The target is the ATP synthase epsilon chain from Pseudomonadota.

Target sequence: MRLRIVTPLSVVVDQDIDSLRAEDASGSFGILQGHAPFLTALAISIASWRKGEVEGFCALRGGVLTVSGGDSIAIATREAVIGTDLATLDREVLARFRADIDVERTEHVEGMRLQLNALRHMISHLQPRPDSGEFR

Starting minibinder sequence: SIKGDIRFLKAYIMSEKAPERGVRRIARELGIKLNKKQVKEAAKEYRIGLMFILIELEEINEVMEEEEEENN

A model of the two together, with the target as the first chain:
């Protein structure tokens, strides 16, 4: 199955994998070939994957994960850091992510109102007719 | 409501067909012809863009709920 981890600036991971482990608000979970369609919001956490005997690790500043087509995993995240040392990723990178989000939330409230108006406008363009249940 | 918008966008992203229809509509507006395989590939990228919008909406929702709780 194919894993893509994408930030607004770049594609950080794009490779074939055998399995993925990730974390959402409910805890850790795994994904294998043939997984049902799935969407969840990711915690600030480390995602890990295996291909054969090789493991990869990536610290994620939250994000969204979706599984589609039974074999495609996409992760969209604000920031991703690949690493080989789990202790360093957890101690340094995840701690920084948590601190940065707290500061950003406190400082950006007014900008969020403007952003919300723009986002709602875009989403309204996608909305179905009230009784149809279909999407544009 | 923002929670309704979040719920709607989640359903849109998970749909096999809605992102493909969106891509076909955009291609028609631009005068670009896409075959079935090209539509499916473009829909993957379109879906990722929508996932970033969802991230923003969920963050805004969390911040607004936290402020309401602090003010009450």
């Amino acid at each position: 199955m194919r894993l893509r981890i994408v930030t607004p600036l770049s594609v950080v991971v794009d490779q074939d994998i055998d399995s993925l482990r990730a974390e959402d608000a409910s805890g850790s979970f795994g994904i294998l070939q043939g997984h049902a369609p799935f969407l969840t919001a990711l915690a600030i956490s480390i995602a890990s994957w295996r291909k054969g005997e090789v493991e990869g690790f990536c610290a994620l500043r939250g994000g969204v994960l979706t599984v589609s087509g039974g074999d495609s995993i996409a992760i969209a995240t604000r920031e991703a850091v690949i690493g080989t040392d789990l202790a360093t990723l957890d101690r340094e990178v995840l701690a920084r992510f948590r601190a940065d989000i707290d500061v950003e939330r406190t400082e950006h409230v007014e900008g969020m109102r403007l952003q919300l108006n723009a986002l709602r406008h875009m989403i309204s363009h996608l909305q179905p007719r009230p009784d149809s249940g279909e999407f544009r | 409501s923002i929670k309704g918008d979040i719920r709607f966008l989640k359903a849109y992203i998970m749909s096999e067909k809605a992102p493909e229809r969106g891509v076909r509509r955009i291609a028609r507006e631009l005068g670009i012809k896409l075959n079935k395989k090209q539509v499916k590939e473009a829909a993957k990228e379109y879906r990722i863009g929508l996932m970033f919008i969802l991230i923003e909406l969920e963050e805004i929702n969390e911040v607004m709920e936290e402020e309401e709780e602090e003010n009450n």

All structures and outcomes here are computed predictions of the interface, and none is a laboratory measurement.

## Round 1: Ser15Tyr + Leu54Met

Ser15Tyr + Leu54Met is strongly disfavored by the calculation, so the starting design remains the incumbent. Binder position 15, in the loop after helix 1, has no stable target contact as either serine or tyrosine. In helix 3, Leu54 rests against target Val64, and the longer methionine keeps that contact while also reaching target Leu39. The contacts do not explain so large a drop, and either substitution could be responsible.

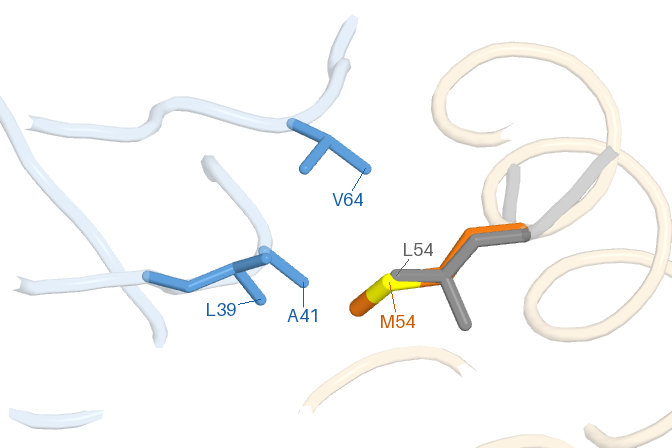
Leu54Met beside target Leu39, Ala41 and Val64, with the old side chain in gray, the new one in orange and target residues in blue. Dashes in these pictures mark polar contacts in a single prediction; a bond that most other predictions lack is treated as absent in the text.

## Round 2: Glu45Asp + Phe52Leu

Glu45Asp + Phe52Leu, both in binder helix 3, is inferior to the incumbent by the score and is dropped. Aspartate preserves the salt bridge from position 45 to target Arg4. Phe52 covers target Val6, Thr7, Pro8, Ala76 and Thr77, whereas leucine reaches only Pro8 and Ala76, although binder Ile55 picks up Thr77. Losing the broad aromatic surface is the likelier cause, but the substitutions are not tested separately.

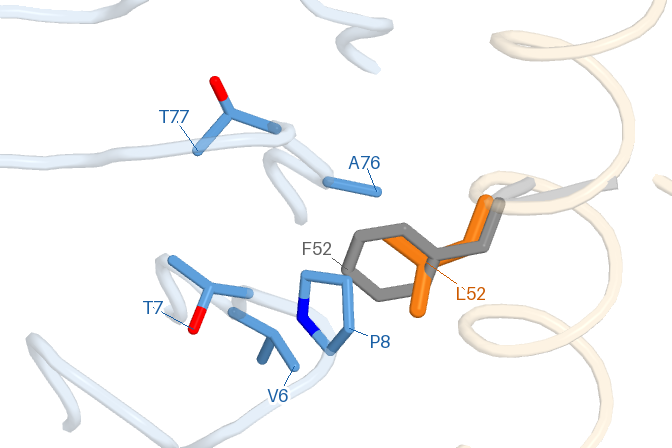
Phe52Leu with target Val6, Thr7, Pro8, Ala76 and Thr77.

## Round 3: Lys44Pro

Lys44Pro is favored by the calculation and becomes part of the incumbent. The lysine, in binder helix 3, only grazes target Ser72, and proline makes no lasting target contact. Elsewhere, binder Met14 gains a contact with target Thr66. Proline restricts the backbone and often bends a helix, so it may adjust how the binder sits, but its own contacts do not account for the gain.

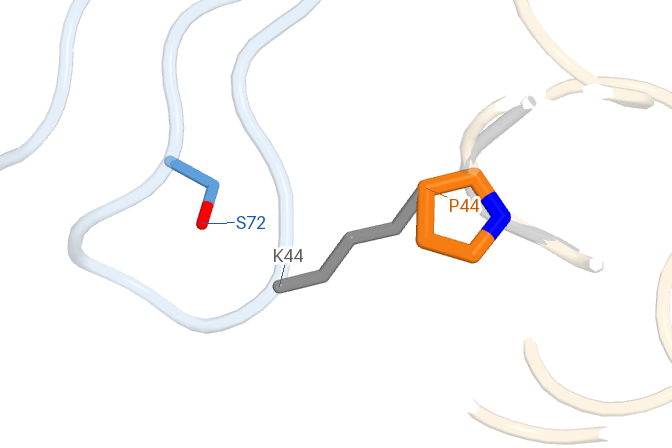
Lys44Pro shown with target Ser72.

## Round 4: Arg47Asp

With Arg47Asp, the design is far inferior by the score, and the incumbent stands. Arg47, in binder helix 3, lightly brushes target Ser68. The aspartate variant cannot be placed reliably on the target, so there are no new contacts to compare. Replacing a long, positive side chain with a short, negative one may upset the local charge balance or the helix, though the faint original contact gives little warning of such a loss.

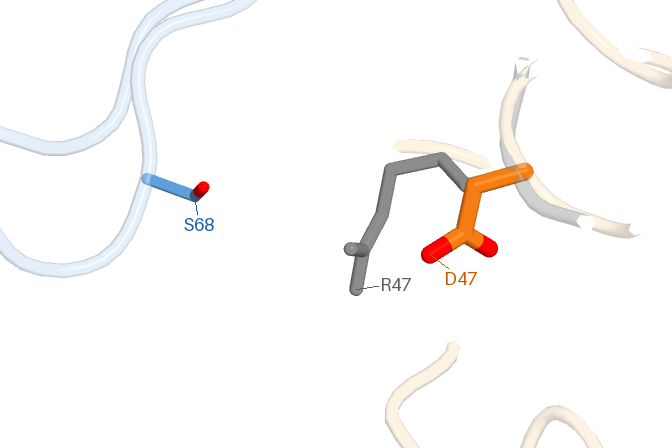
Arg47Asp shown with target Ser68.

## Round 5: Pro19Leu

The Pro19Leu variant is predicted to bind more tightly and takes over as the incumbent, retaining Pro44. Neither residue at this position in binder helix 2 holds a contact with the target. The changes appear elsewhere: binder Arg21 now lies against target Arg136, and binder Arg47 forms a hydrogen bond to target Ser68. Leucine generally suits a helix better than proline, so the benefit may come indirectly, through the binder's shape.

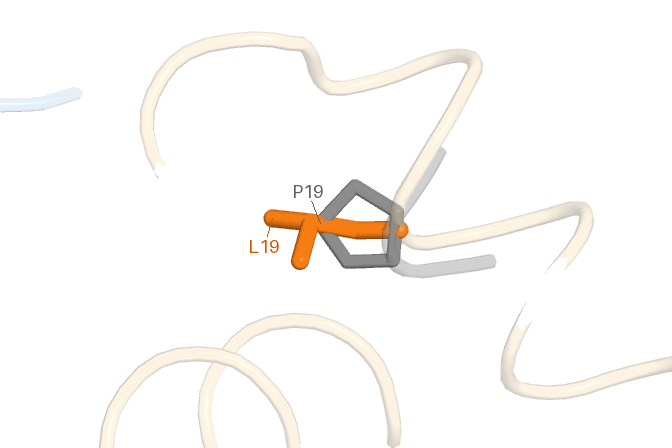
Pro19Leu, with no target residue near enough to be drawn.

## Round 6: Ser1Asn

Ser1Asn leaves the score essentially unchanged and is not adopted. At the binder's N-terminus, serine and asparagine both make only glancing contact with target Arg120. Binder Met64 and Glu67 lose their interactions with target Arg113 at no evident cost. Exchanging small polar residues at the end of a chain plausibly matters little to the interface.

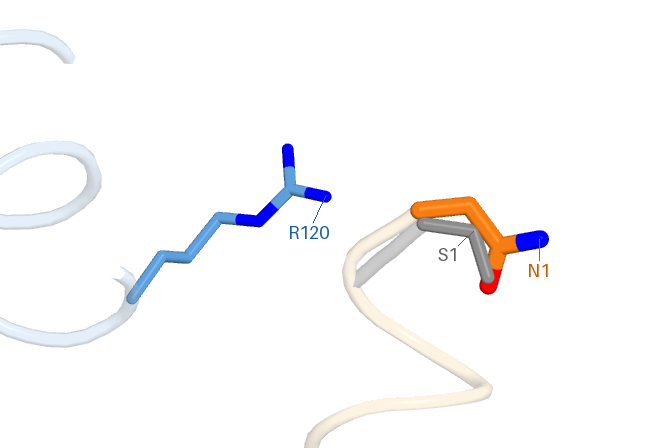
Ser1Asn near target Arg120.

## Round 7: Arg21Val

Arg21Val comes out about level with the incumbent by the score, so arginine stays. From binder helix 2, Arg21 forms a salt bridge with target Glu134 and leans on target Arg136. Valine merely skims target Phe135 and Arg136, and binder Ser15 loses its contact with Phe135. The salt bridge appears dispensable, perhaps because charges on the target's terminal loop are nearly as well satisfied by water.

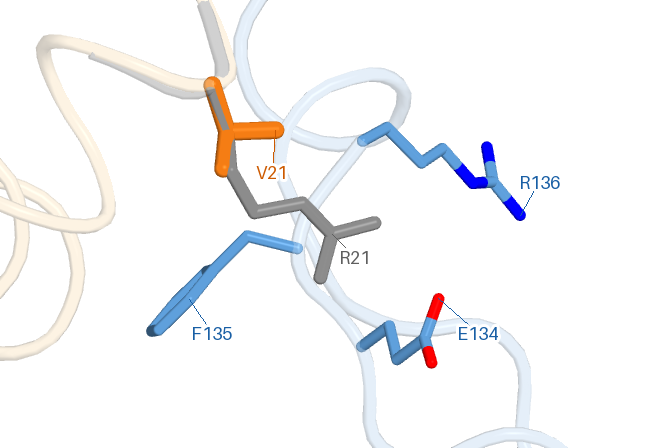
Arg21Val with target Glu134, Phe135 and Arg136.

## Round 8: Arg21Ser + Met51Val

Arg21Ser + Met51Val is predicted to bind much more weakly and is discarded. Serine gives up the contacts of Arg21. Met51, in binder helix 3, spreads across the target's strands at Val64, Leu65, Thr66, Ala74, Ile75 and Ala76, while the shorter valine reaches only Val64 and Ala76. Binder Phe8 and Tyr12 also lose target Phe135, and binder Met14 loses target Thr66. Since position 21 tolerates valine, poorer filling at position 51 is the more probable cause, though the serine could contribute.

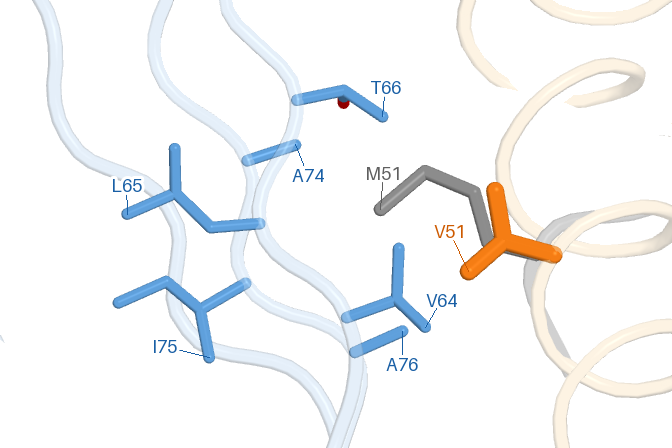
Met51Val against target Val64, Leu65, Thr66, Ala74, Ile75 and Ala76.

## Round 9: Met14Thr

Met14Thr is disfavored by the calculation, and the incumbent keeps its methionine. Met14 extends from binder helix 1 to target Pro37, Phe38, Leu39 and Thr66, of which threonine retains only Leu39. Binder Tyr12 and Ser15 also let go of target Phe135, and binder Arg21 of target Arg136. A short, partly polar side chain probably cannot span this largely nonpolar patch, and the neighboring contacts may loosen as a result.

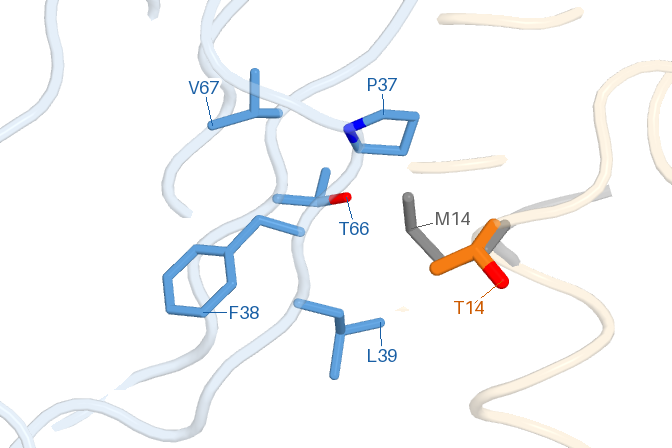
Met14Thr with target Pro37, Phe38, Leu39, Thr66 and Val67.

## Round 10: Phe52Tyr

Phe52Tyr is inferior by the score and is not carried forward. The ring still sits against target Thr7, Pro8, Ala76 and Thr77, and tyrosine adds hydrogen bonds to the target backbone at Val6, Thr7 and Thr77. However, its nonpolar contact with Val6 disappears, as do others, including that between binder Ile48 and target Ala74. The new bonds may not repay the cost of making room for a hydroxyl and stripping it of water.

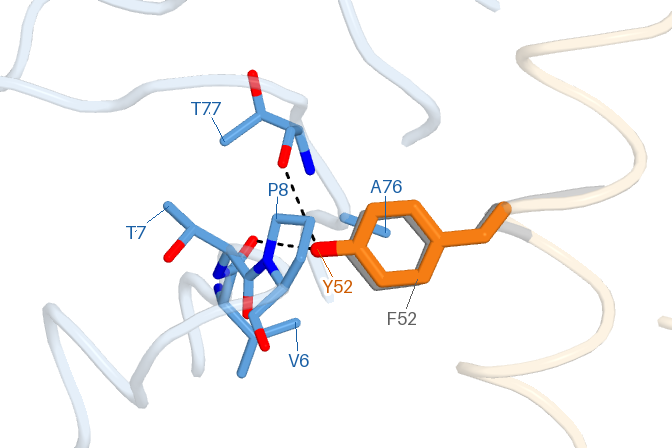
Phe52Tyr among target Val6, Thr7, Pro8, Ala76 and Thr77.

## Round 11: Ile2Asp

Ile2Asp is neither favored nor disfavored by the calculation, which leaves the incumbent in place. At the start of binder helix 1, isoleucine makes a hydrophobic contact with target Leu116, whereas aspartate forms a salt bridge with target Arg120. This part of the target helix offers both a nonpolar and a charged partner, and the two interactions seem to be worth about the same.

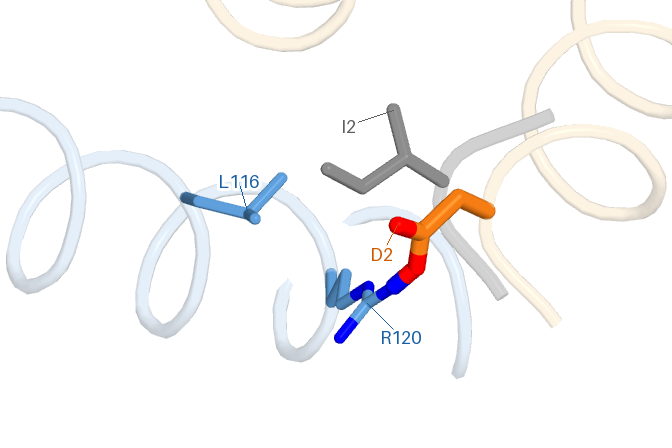
Ile2Asp with target Leu116 and Arg120.

## Round 12: Arg21Glu + Met51Glu

For Arg21Glu + Met51Glu, predicted binding is far weaker, and neither substitution is kept. Glu21 has no persistent target contact. Glu51 touches target Val64 and hydrogen bonds to target Thr66, but abandons Leu65, Ala74, Ile75 and Ala76. As in round 8, binder Phe8 and Tyr12 lose target Phe135. A carboxylate is probably costly on the mostly hydrophobic strand surface, although the charge reversal at position 21, formerly paired with target Glu134, may add to the penalty.

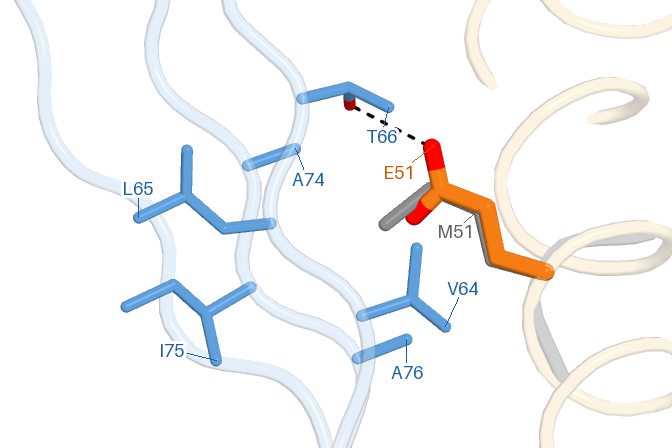
Met51Glu against target Val64, Leu65, Thr66, Ala74, Ile75 and Ala76.

## Round 13: Phe8Val + Leu9Ile

Phe8Val + Leu9Ile, in binder helix 1, is disfavored by the calculation and set aside. Phe8 nestles among target Ile123, Leu126, Gln127 and Phe135, while valine only just reaches Gln127. Leu9 has a marginal contact with target Ile123 that isoleucine lacks. Binder Tyr12 and Ser15 lose target Phe135, and gains elsewhere, such as binder Ile53 meeting target Ile123, do not compensate. The missing ring is a plausible cause, but adjacent beta-branched residues could also weaken the helix.

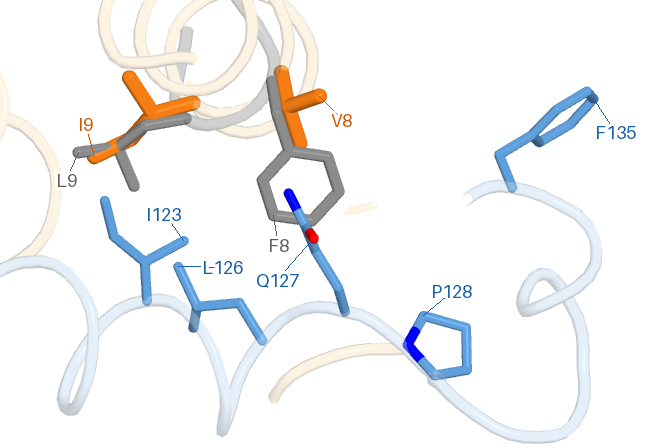
Phe8Val + Leu9Ile with target Ile123, Leu126, Gln127, Pro128 and Phe135.

## Round 14: Glu56Gln

The Glu56Gln variant is predicted to bind about as tightly as the incumbent, which is retained. Glu56, in binder helix 3, makes a salt bridge with target Arg78 and a hydrogen bond with target Gln115. Glutamine keeps the hydrogen bond and adds contact with target Leu119, while binder Glu59 takes over the pairing with Arg78. That nearby acid may be why the charge at position 56 can be spared.

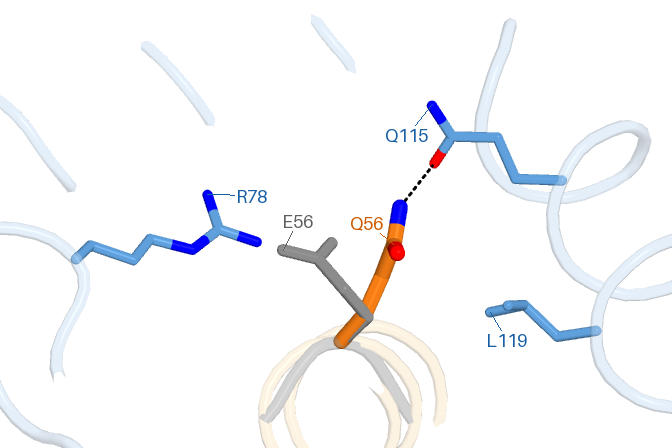
Glu56Gln with target Arg78, Gln115 and Leu119.

## Round 15: Met51Ile + Met64Val

Met51Ile + Met64Val is inferior by the score, by a wide margin, so both helix 3 methionines stay. Like valine before it, isoleucine at position 51 reaches only target Val64 and Ala76. At binder position 64, valine loses the methionine's contacts with target Arg113 and Leu116. Binder Phe8, Tyr12 and Ser15 all part from target Phe135. The resemblance to round 8 suggests that position 51 needs reach and flexibility as well as hydrophobicity, though Met64Val may share the blame.

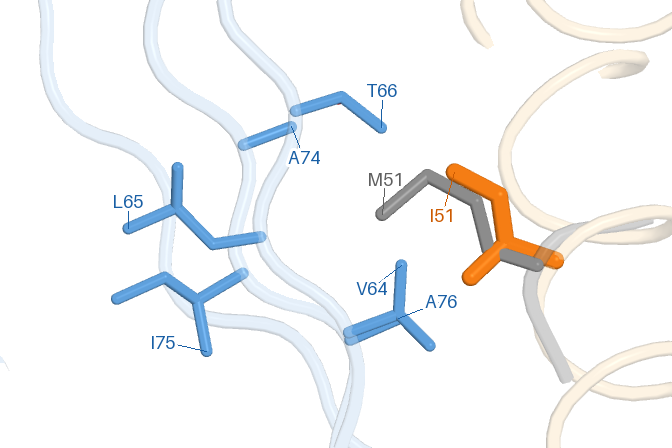
Met51Ile against target Val64, Leu65, Thr66, Ala74, Ile75 and Ala76.

## Round 16: Glu58Leu + Glu67Leu

Glu58Leu + Glu67Leu is superior by the score, and both helix 3 substitutions enter the incumbent. Glu58 has no regular target partner, while leucine there lightly touches target Ala41 and Val64. Position 67 trades a salt bridge with target Arg113 for hydrophobic contact with target Val109. Binder Ile60 and Met64 lose contact with target Met112 and Arg113, respectively. Leucine may suit these nonpolar neighbors better and ease repulsion along a very acidic helix, but neither substitution can be credited alone.

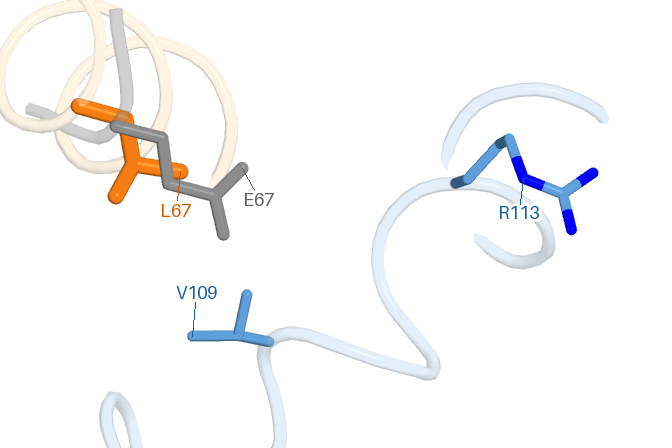
Glu67Leu with target Val109 and Arg113.

## The resulting design

The best design overall is the round 16 incumbent, which carries Pro19Leu + Lys44Pro + Glu58Leu + Glu67Leu. It is far superior to the starting design by the score, and its interface is predicted with confidence.

Final sequence: SIKGDIRFLKAYIMSEKALERGVRRIARELGIKLNKKQVKEAAPEYRIGLMFILIELLEINEVMEELEEENN

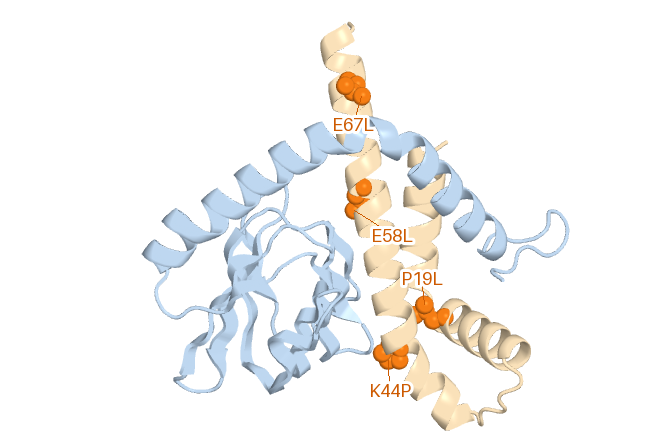
The whole final complex, with the target in pale blue, the binder in pale orange and the side chains that differ from the start as orange spheres.

## What this target wants from a binder

The predictions favor large nonpolar side chains laid across the target's strands. Binder Met51 and Phe52 form the center of this surface, with Met14 covering target Pro37 to Leu39. Positions 14 and 51 appear to need a long, flexible, hydrophobic side chain, and position 52 an aromatic ring without a hydroxyl. Binder Phe8 and Tyr12 hold target Leu126 and Phe135, and a ring at position 8 seems worth keeping. The evidence for positions 8 and 51 comes only from paired substitutions.

Around this core, the calculation favors Arg47 over aspartate, leucines together at binder positions 58 and 67, and Leu19 and Pro44, which probably act through the binder's conformation. Individual salt bridges seem to matter less: removing one at position 21 or 56, or introducing one at position 2, changes little.

The predictions argue against shortening the core side chains, replacing them with beta-branched residues, or placing polar groups on the hydrophobic strand surface, even when those groups form new hydrogen bonds.